Engineer: The target is the FlgN protein from a Chlamydiota bacterium: MTAAEISSKKKYKRVLNTIQGFLVKEIELMREMLANLHQEELSLLENDKRTWARIAEERSDLVVNLKGLREGRHALGIQLEALSIELKQTELFPAKDESSCEILSILDQLLALMDRTNLQNCRNDALFIQAAQKESSPLSCTYPHPLHQSEHKRRKTSVATYPKKS

The starting nanobody is: EVQLVESGGGLVQPGGSLRLSCAASGFDIEFLATAWYRQAPGKGRELVAGIASSGDTNYADSVKGRFTISRDNAKNTLYLQMNSLRPEDTAVYYCAASYGPLPSPRDVDHWGQGTLVTVSS

Predicted complex (target, then binder):
């Protein structure tokens, strides 16, 4: 191997390891997102508006942090593609490379977490709509301050989506 | 694989200067938030100075104007220049890195082993 090829392989490995770190952190935050959505479900079933509002605010922070992790990883992905071309690799994640196999496994875990999170979010969205309908009913129990359209319109339904490309 | 290794600590007289280095290996420091924390005897770890992934710096009030954080992405190394040192700066100094922001020690993803700085006459 030439000195240039050795240097590019070292950079490729370092970029790959850095991407893996971002992906592992993203898995941690996606698990927190799922836990947050489970707690939201409980607060909706118990009609606990104060707890629901706190949980929704915490989810907004998770969304921002997940976006930041994805943006950081995207920049590294551009570098990884350039290095793969320099190394004349036919695959971005060669099957014989142990680190590449680890990353592909992590990506599978993220996809599974995204699917679970999307399902829970859909359930919570339905519960939120149901709770709003009960507050509008003349027969439902009302709180002293109706948190009318602004609260119902403010449920954050965007869960960070993850591209399926590897 | 991933490591942060501090160096440059030691004994120095009040008013003196030290430069701490933190060599990163196994990842690219450029893409992470990085910081120096310190821990005095019997106390928790506190943020001294940080560089966000954007490159923006921040400093604890107690060190502003005396300490300067910097990094050399080509050498994959974080630095802390400490001037006008005081006895209350005596602590173990830790290099830290995170894939997210660094408001708290609990947000740190990678820690170094630490380097002792003693400021005494």
């Amino acid at each position: 191997m030439t000195a240039a090829e050795i240097s590019s392989k070292k950079k490729y490995k370092r970029v790959l390891n850095t991407i893996q770190g971002f992906l592992v952190k993203e898995i941690e935050l996606m698990r927190e997102m799922l836990a947050n959505l489970h707690q939201e479900e409980l607060s909706l079933l118990e009609n606990d508006k104060r707890t629901w509002a706190r949980i929704a605010e915490e989810r907004s922070d998770l969304v921002v942090n997940l976006k930041g992790l994805r943006e950081g990883r995207h920049a590294l992905g551009i570098q990884l593609e350039a290095l793969s071309i320099e190394l004349k690799q036919t695959e971005l994640f060669p099957a014989k490379d142990e680190s590449s196999c680890e990353i592909l496994s992590i990506l599978d875990q993220l996809l599974a977490l995204m699917d679970r999170t999307n399902l829970q979010n859909c359930r919570n969205d339905a519960l939120f709509i149901q709770a709003a309908q009960k507050e509008s009913s003349p027969l439902s129990c009302t709180y002293p301050h109706p948190l009318h359209q602004s609260e119902h319109k403010r449920r954050k339904t965007s869960v960070a989506t993850y591209p399926k490309k590897s | 694989e991933v490591q942060l290794v501090e160096s440059g600590g030691g004994l120095v007289q009040p008013g003196g200067s030290l430069r701490l280095s933190c060599a990163a290996s196994g990842f690219d420091i450029e893409f992470l938030a990085t910081a120096w924390y310190r821990q005095a005897p019997g106390k928790g770890r506190e943020l001294v100075a940080g560089i966000a992934s954007s490159g923006d710096t921040n400093y604890a009030d107690s060190v502003k104007g005396r300490f300067t954080i910097s990094r050399d992405n080509a050498k994959n190394t974080l630095y802390l220049q400490m001037n006008s040192l005081r006895p209350e700066d005596t602590a173990v100094y830790y290099c830290a890195a995170s894939y997210g922001p660094l408001p708290s020690p609990r947000d740190v993803d990678h820690w170094g082993q630490g380097t002792l700085v003693t400021v005494s006459s």

Analyst: All structures and binding changes here are predictions, not measurements.

Engineer: Is tryptophan in place of the binder's Asp28, in CDR1, beneficial for engaging the target?

Analyst: No, it is predicted to be highly detrimental. Asp28 forms a salt bridge with target Arg14 and a backbone hydrogen bond to target Thr18. The mutant has no reliable binding pose, plausibly because a bulky neutral ring cannot replace that charge pairing. Asp28 stays.

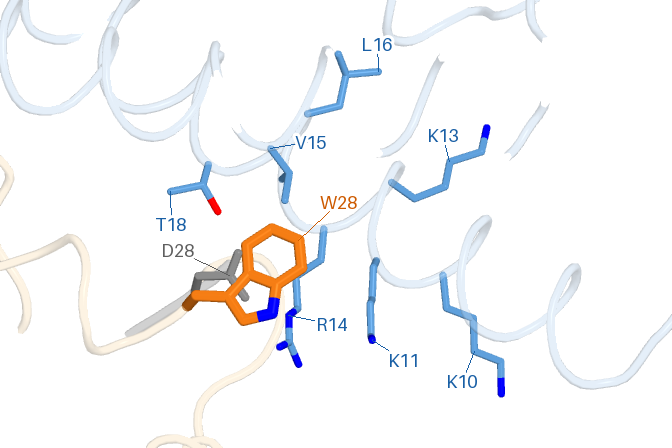
Tryptophan (orange) in place of Asp28 (gray), overlaid on the parent's pose near target Lys11, Arg14 and Thr18 (blue). The close-ups each come from a single predicted structure, whose polar contacts are dashed; some don't hold up in repeat predictions, and the text doesn't count them.

Engineer: Is the effect of tyrosine in place of Phe31, in CDR1, positive, negative or null?

Analyst: Null, for predicted affinity. Phenylalanine rests against target Leu76 and Gln79. Tyrosine keeps Leu76, reaches target Phe22 and hydrogen-bonds to Gln79, apparently an even trade. The parent sequence, the best so far, keeps Phe31.

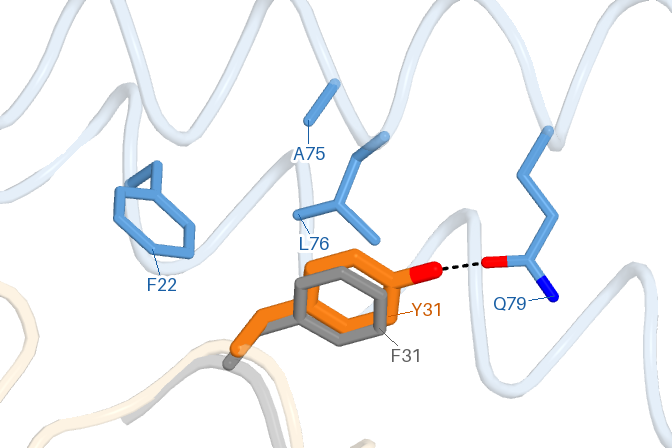
Tyrosine in place of Phe31, with target Phe22, Leu76 and Gln79.

Engineer: How does predicted affinity change with arginine in place of Ser104, in CDR3?

Analyst: It holds steady. Neither residue makes lasting contact with the target, so the added charge probably has no partner. Ser104 stays.

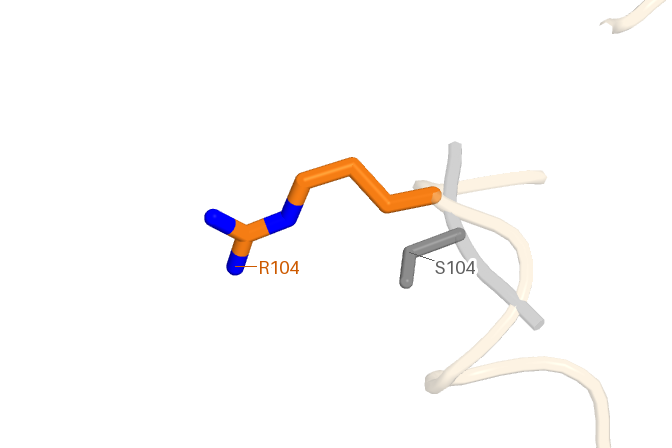
Arginine in place of Ser104, with no target residue nearby.

Engineer: Is the mutant with lysine in place of Gly26, in CDR1, worse at binding than the parent sequence?

Analyst: No, it's predicted to be better. Glycine only grazes target Asn17, whereas lysine makes a backbone hydrogen bond to it. Binder Asp28 also gains a salt bridge with target Lys11 and stops packing against Arg14, so the benefit may come from how the loop sits. Lys26 is carried forward.

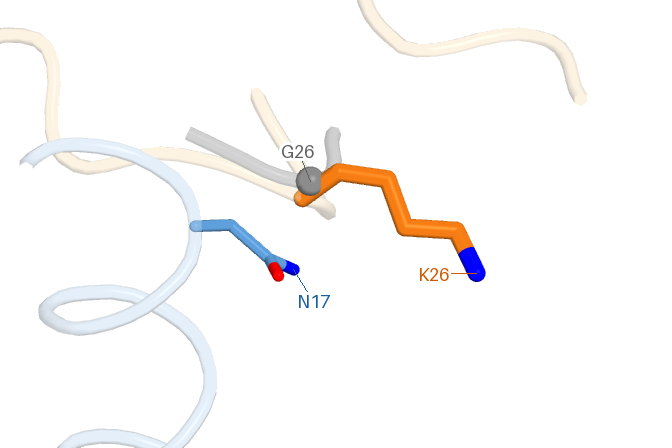
Lysine in place of Gly26, with target Asn17.

Engineer: How does the nanobody bind with methionine in place of Phe31?

Analyst: More weakly than the parent sequence, as modelled. The ring lies against target Ala75, Leu76 and Gln79, while methionine touches Val15, Thr18 and Leu76. Binder Lys26 loses its bond to target Asn17, and binder Phe27 and Asp28 lose their contacts with target Thr18. The flexible chain seems to unsettle CDR1, and Phe31 stays.

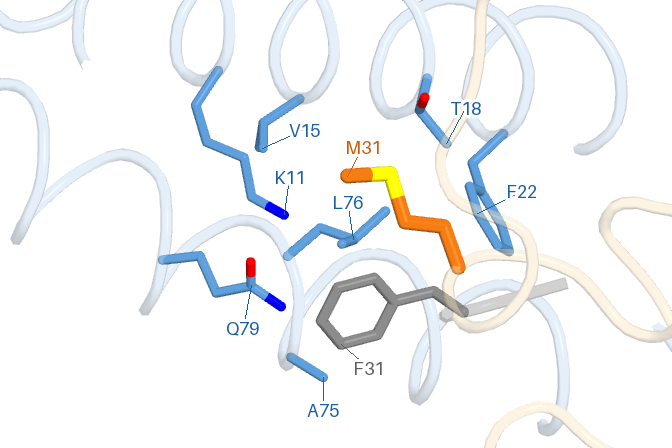
Methionine in place of Phe31, with target Val15, Thr18, Ala75, Leu76 and Gln79.

Engineer: Can glutamine in place of Leu32, in CDR1, be regarded as beneficial?

Analyst: No, it is expected to be detrimental. Both residues touch target Phe22, but a polar amide probably suits that ring less than leucine does. Binder Asp28 regains packing with target Arg14, and binder Ser98 gains a hydrogen bond to target Lys25, without making up the loss. Leu32 stays.

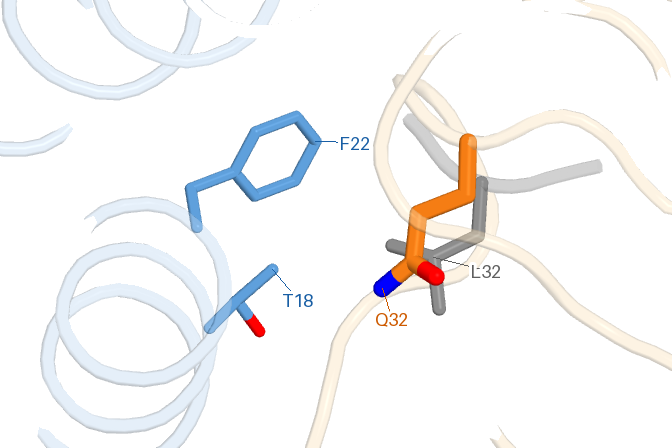
Glutamine in place of Leu32, with target Thr18 and Phe22.

Engineer: Is the effect of asparagine in place of Tyr99, in CDR3, positive, negative or null?

Analyst: Strongly negative, by prediction. Tyrosine covers target Gly21 and Phe22, and the mutant cannot be placed with confidence. Glycine leaves room on a helix for a broad ring, which asparagine is probably too small and polar to replace. Tyr99 stays.

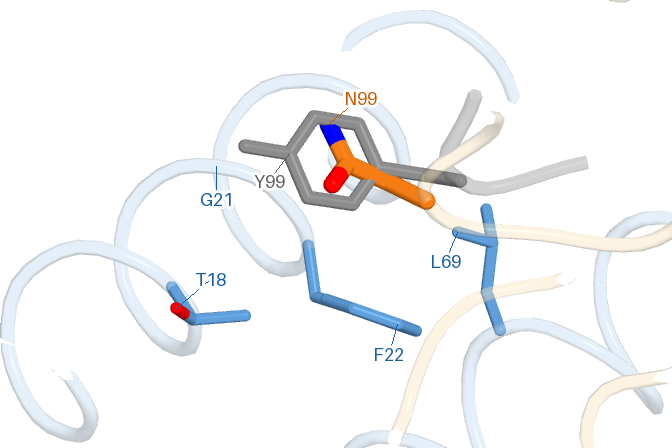
Asparagine in place of Tyr99, with target Gly21 and Phe22.

Engineer: Describe the change with tryptophan in place of Asp109, in CDR3.

Analyst: Predicted affinity falls sharply. The mutation removes a salt bridge with target Lys25, and no dependable pose emerges. Lost charge, added bulk or both could be responsible. Asp109 stays.

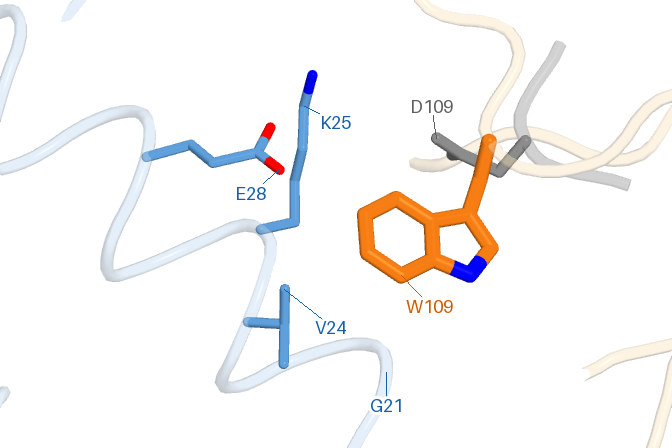
Tryptophan in place of Asp109, with target Val24, Lys25 and Glu28.

Engineer: With Lys26 now in the binder, is tyrosine in place of Phe31 worse than the parent sequence?

Analyst: No, their computed binding is comparable. Tyrosine keeps target Ala75 and Leu76 and trades Gln79 for Phe22. Again the hydroxyl seems to add nothing overall, and Phe31 stays.

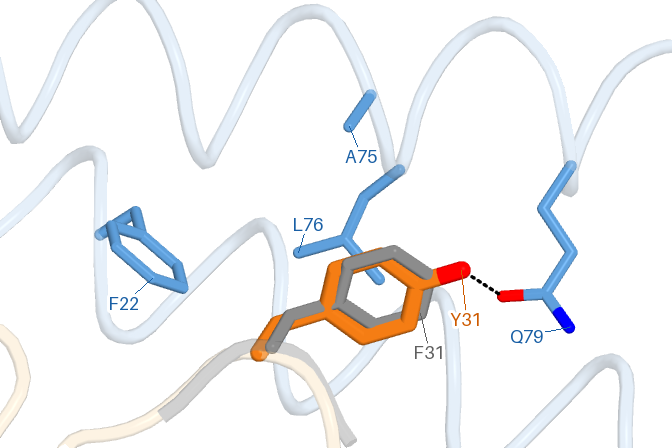
Tyrosine in place of Phe31, with target Phe22, Ala75, Leu76 and Gln79.

Engineer: How does the mutant with histidine in place of Phe31 bind?

Analyst: About as well as the parent sequence, by prediction. Histidine keeps target Leu76 and exchanges packing against Ala75 and Gln79 for a hydrogen bond to Gln79, while binder Asp28 settles against target Arg14. Given methionine's result, the position seems to prefer a flat ring. Phe31 stays.

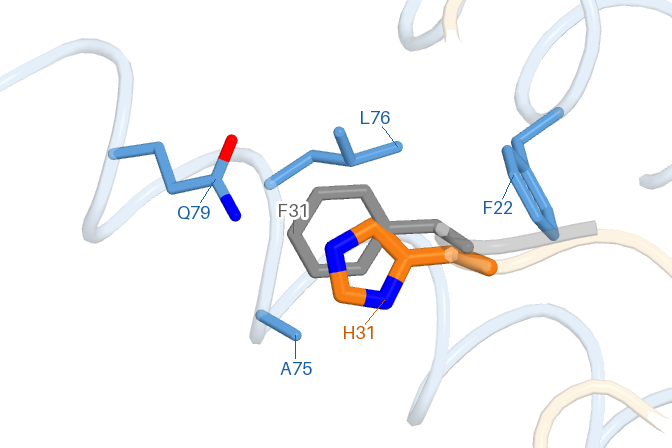
Histidine in place of Phe31, with target Ala75, Leu76 and Gln79.

Engineer: Is glutamate in place of the binder's Asp28 beneficial?

Analyst: Yes, it is predicted to be. Aspartate pairs with target Lys11. Glutamate pairs with target Arg14 instead, lies along Lys11, Arg14 and Val15, and keeps the backbone hydrogen bond to Thr18. Its extra methylene likely improves packing while preserving the charge that tryptophan lacks. Glu28 is carried forward.

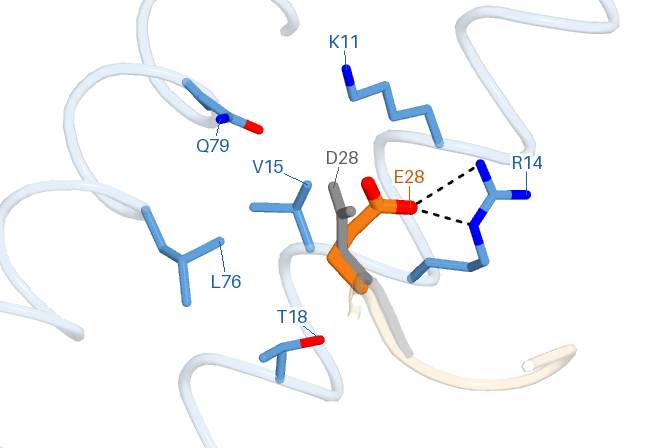
Glutamate in place of Asp28, with target Lys11, Arg14, Val15 and Thr18.

Engineer: Is the effect of leucine in place of the binder's Asp109 positive, negative or null?

Analyst: Strongly negative, as computed. The salt bridge with target Lys25 disappears, and leucine finds no stable contact. Since both leucine and the much larger tryptophan fare badly, the missing charge is a likelier cause than bulk. Asp109 stays.

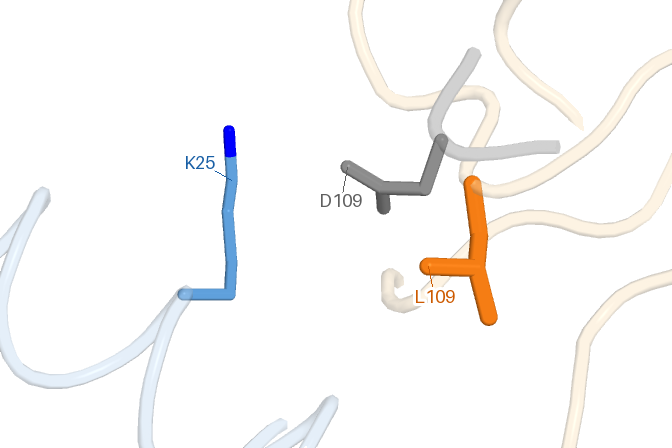
Leucine in place of Asp109, with target Lys25.

Engineer: What happens with aspartate in place of the binder's Leu32?

Analyst: Predicted affinity falls steeply. Leucine sits against target Phe22, whereas the mutant has no trustworthy pose. Burying a charge beside that ring probably costs even more than burying glutamine's neutral amide. Leu32 stays.

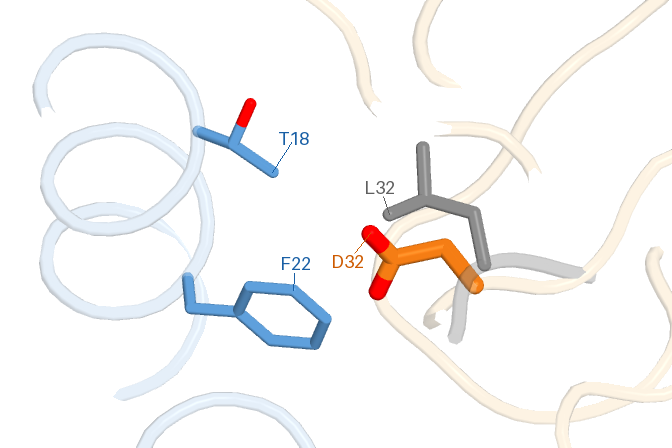
Aspartate in place of Leu32, overlaid on the parent's pose near target Thr18 and Phe22.

Engineer: Is the mutant with aspartate in place of Pro101, in CDR3, worse than the parent sequence?

Analyst: No, they're predicted to be comparable. Proline touches target Asn65 and aspartate holds no contact, which suggests that this touch contributes little. Pro101 stays.

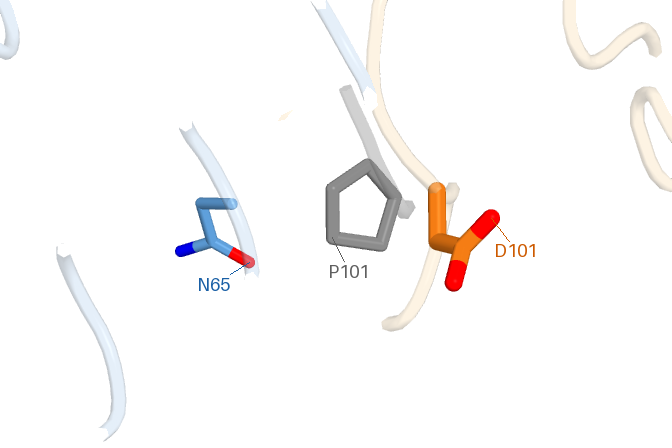
Aspartate in place of Pro101, with target Asn65.

Engineer: How does the nanobody bind with glycine back in place of Lys26?

Analyst: Much as the parent sequence does, in the prediction. Glycine now makes the backbone hydrogen bond to target Asn17 too, although binder Phe27 loses its packing against target Thr18. Perhaps with Glu28 present, the loop no longer needs lysine to form that bond. Reverting gains nothing, so Lys26 stays.

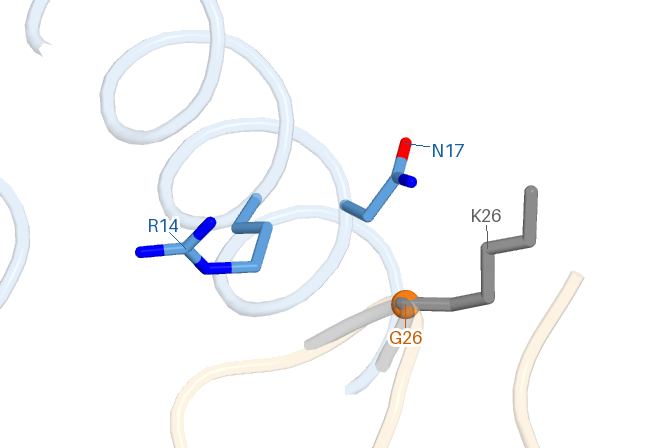
Glycine in place of Lys26, with target Arg14 and Asn17.

Engineer: Can isoleucine in place of Gly100, in CDR3, be regarded as beneficial?

Analyst: Yes, it benefits predicted binding. Glycine hardly reaches target Leu69, while isoleucine nestles against both Leu69 and Asn65, and binder Pro101 gains contact with target Gly68. The branched hydrophobic side chain probably fills space that glycine leaves empty. Ile100 is kept.

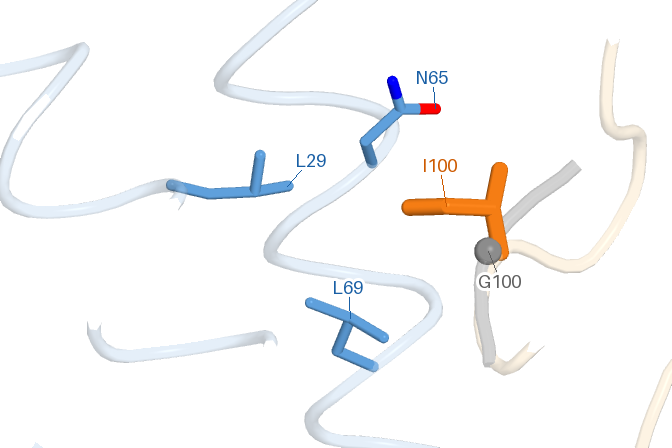
Isoleucine in place of Gly100, with target Leu29, Asn65 and Leu69.

Engineer: Which design is best overall?

Analyst: The one combining Lys26, Glu28 and Ile100. It is predicted to bind far better than the starting nanobody, with a confidently modelled interface: EVQLVESGGGLVQPGGSLRLSCAASKFEIEFLATAWYRQAPGKGRELVAGIASSGDTNYADSVKGRFTISRDNAKNTLYLQMNSLRPEDTAVYYCAASYIPLPSPRDVDHWGQGTLVTVSS

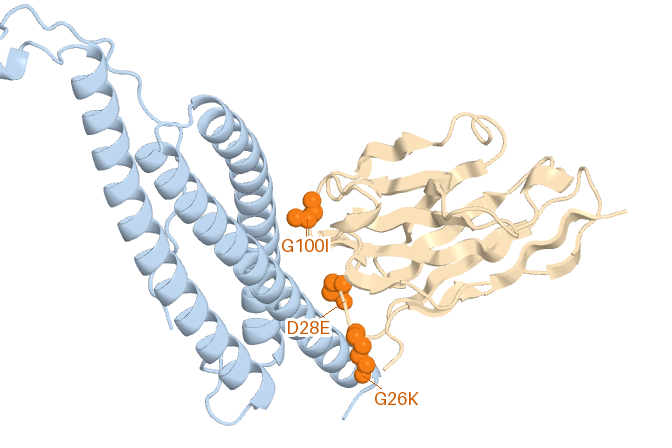
The final complex, with the target pale blue, the binder pale orange, and the side chains of Lys26, Glu28 and Ile100 as orange spheres.

Engineer: What does this target want from a binder?

Analyst: The predictions favor hydrophobic packing on its helices, together with acids facing its basic residues. The acids are binder Glu28, preferred over aspartate beside target Lys11 and Arg14, and binder Asp109, paired with target Lys25.

Around target Phe22, they favor a ring at binder position 31, where phenylalanine, tyrosine and histidine all serve, along with nonpolar Leu32 and the broad ring of Tyr99. Binder Ile100 extends the packing to target Leu69. At binder position 26, the backbone bond to target Asn17 seems to matter more than the side chain, and positions 101 and 104 each tolerate the charged residue tried.

In the binder, the predictions argue against replacing either acid with a hydrophobic residue, putting methionine at 31, making 32 polar or charged, or shrinking Tyr99 to a small polar side chain.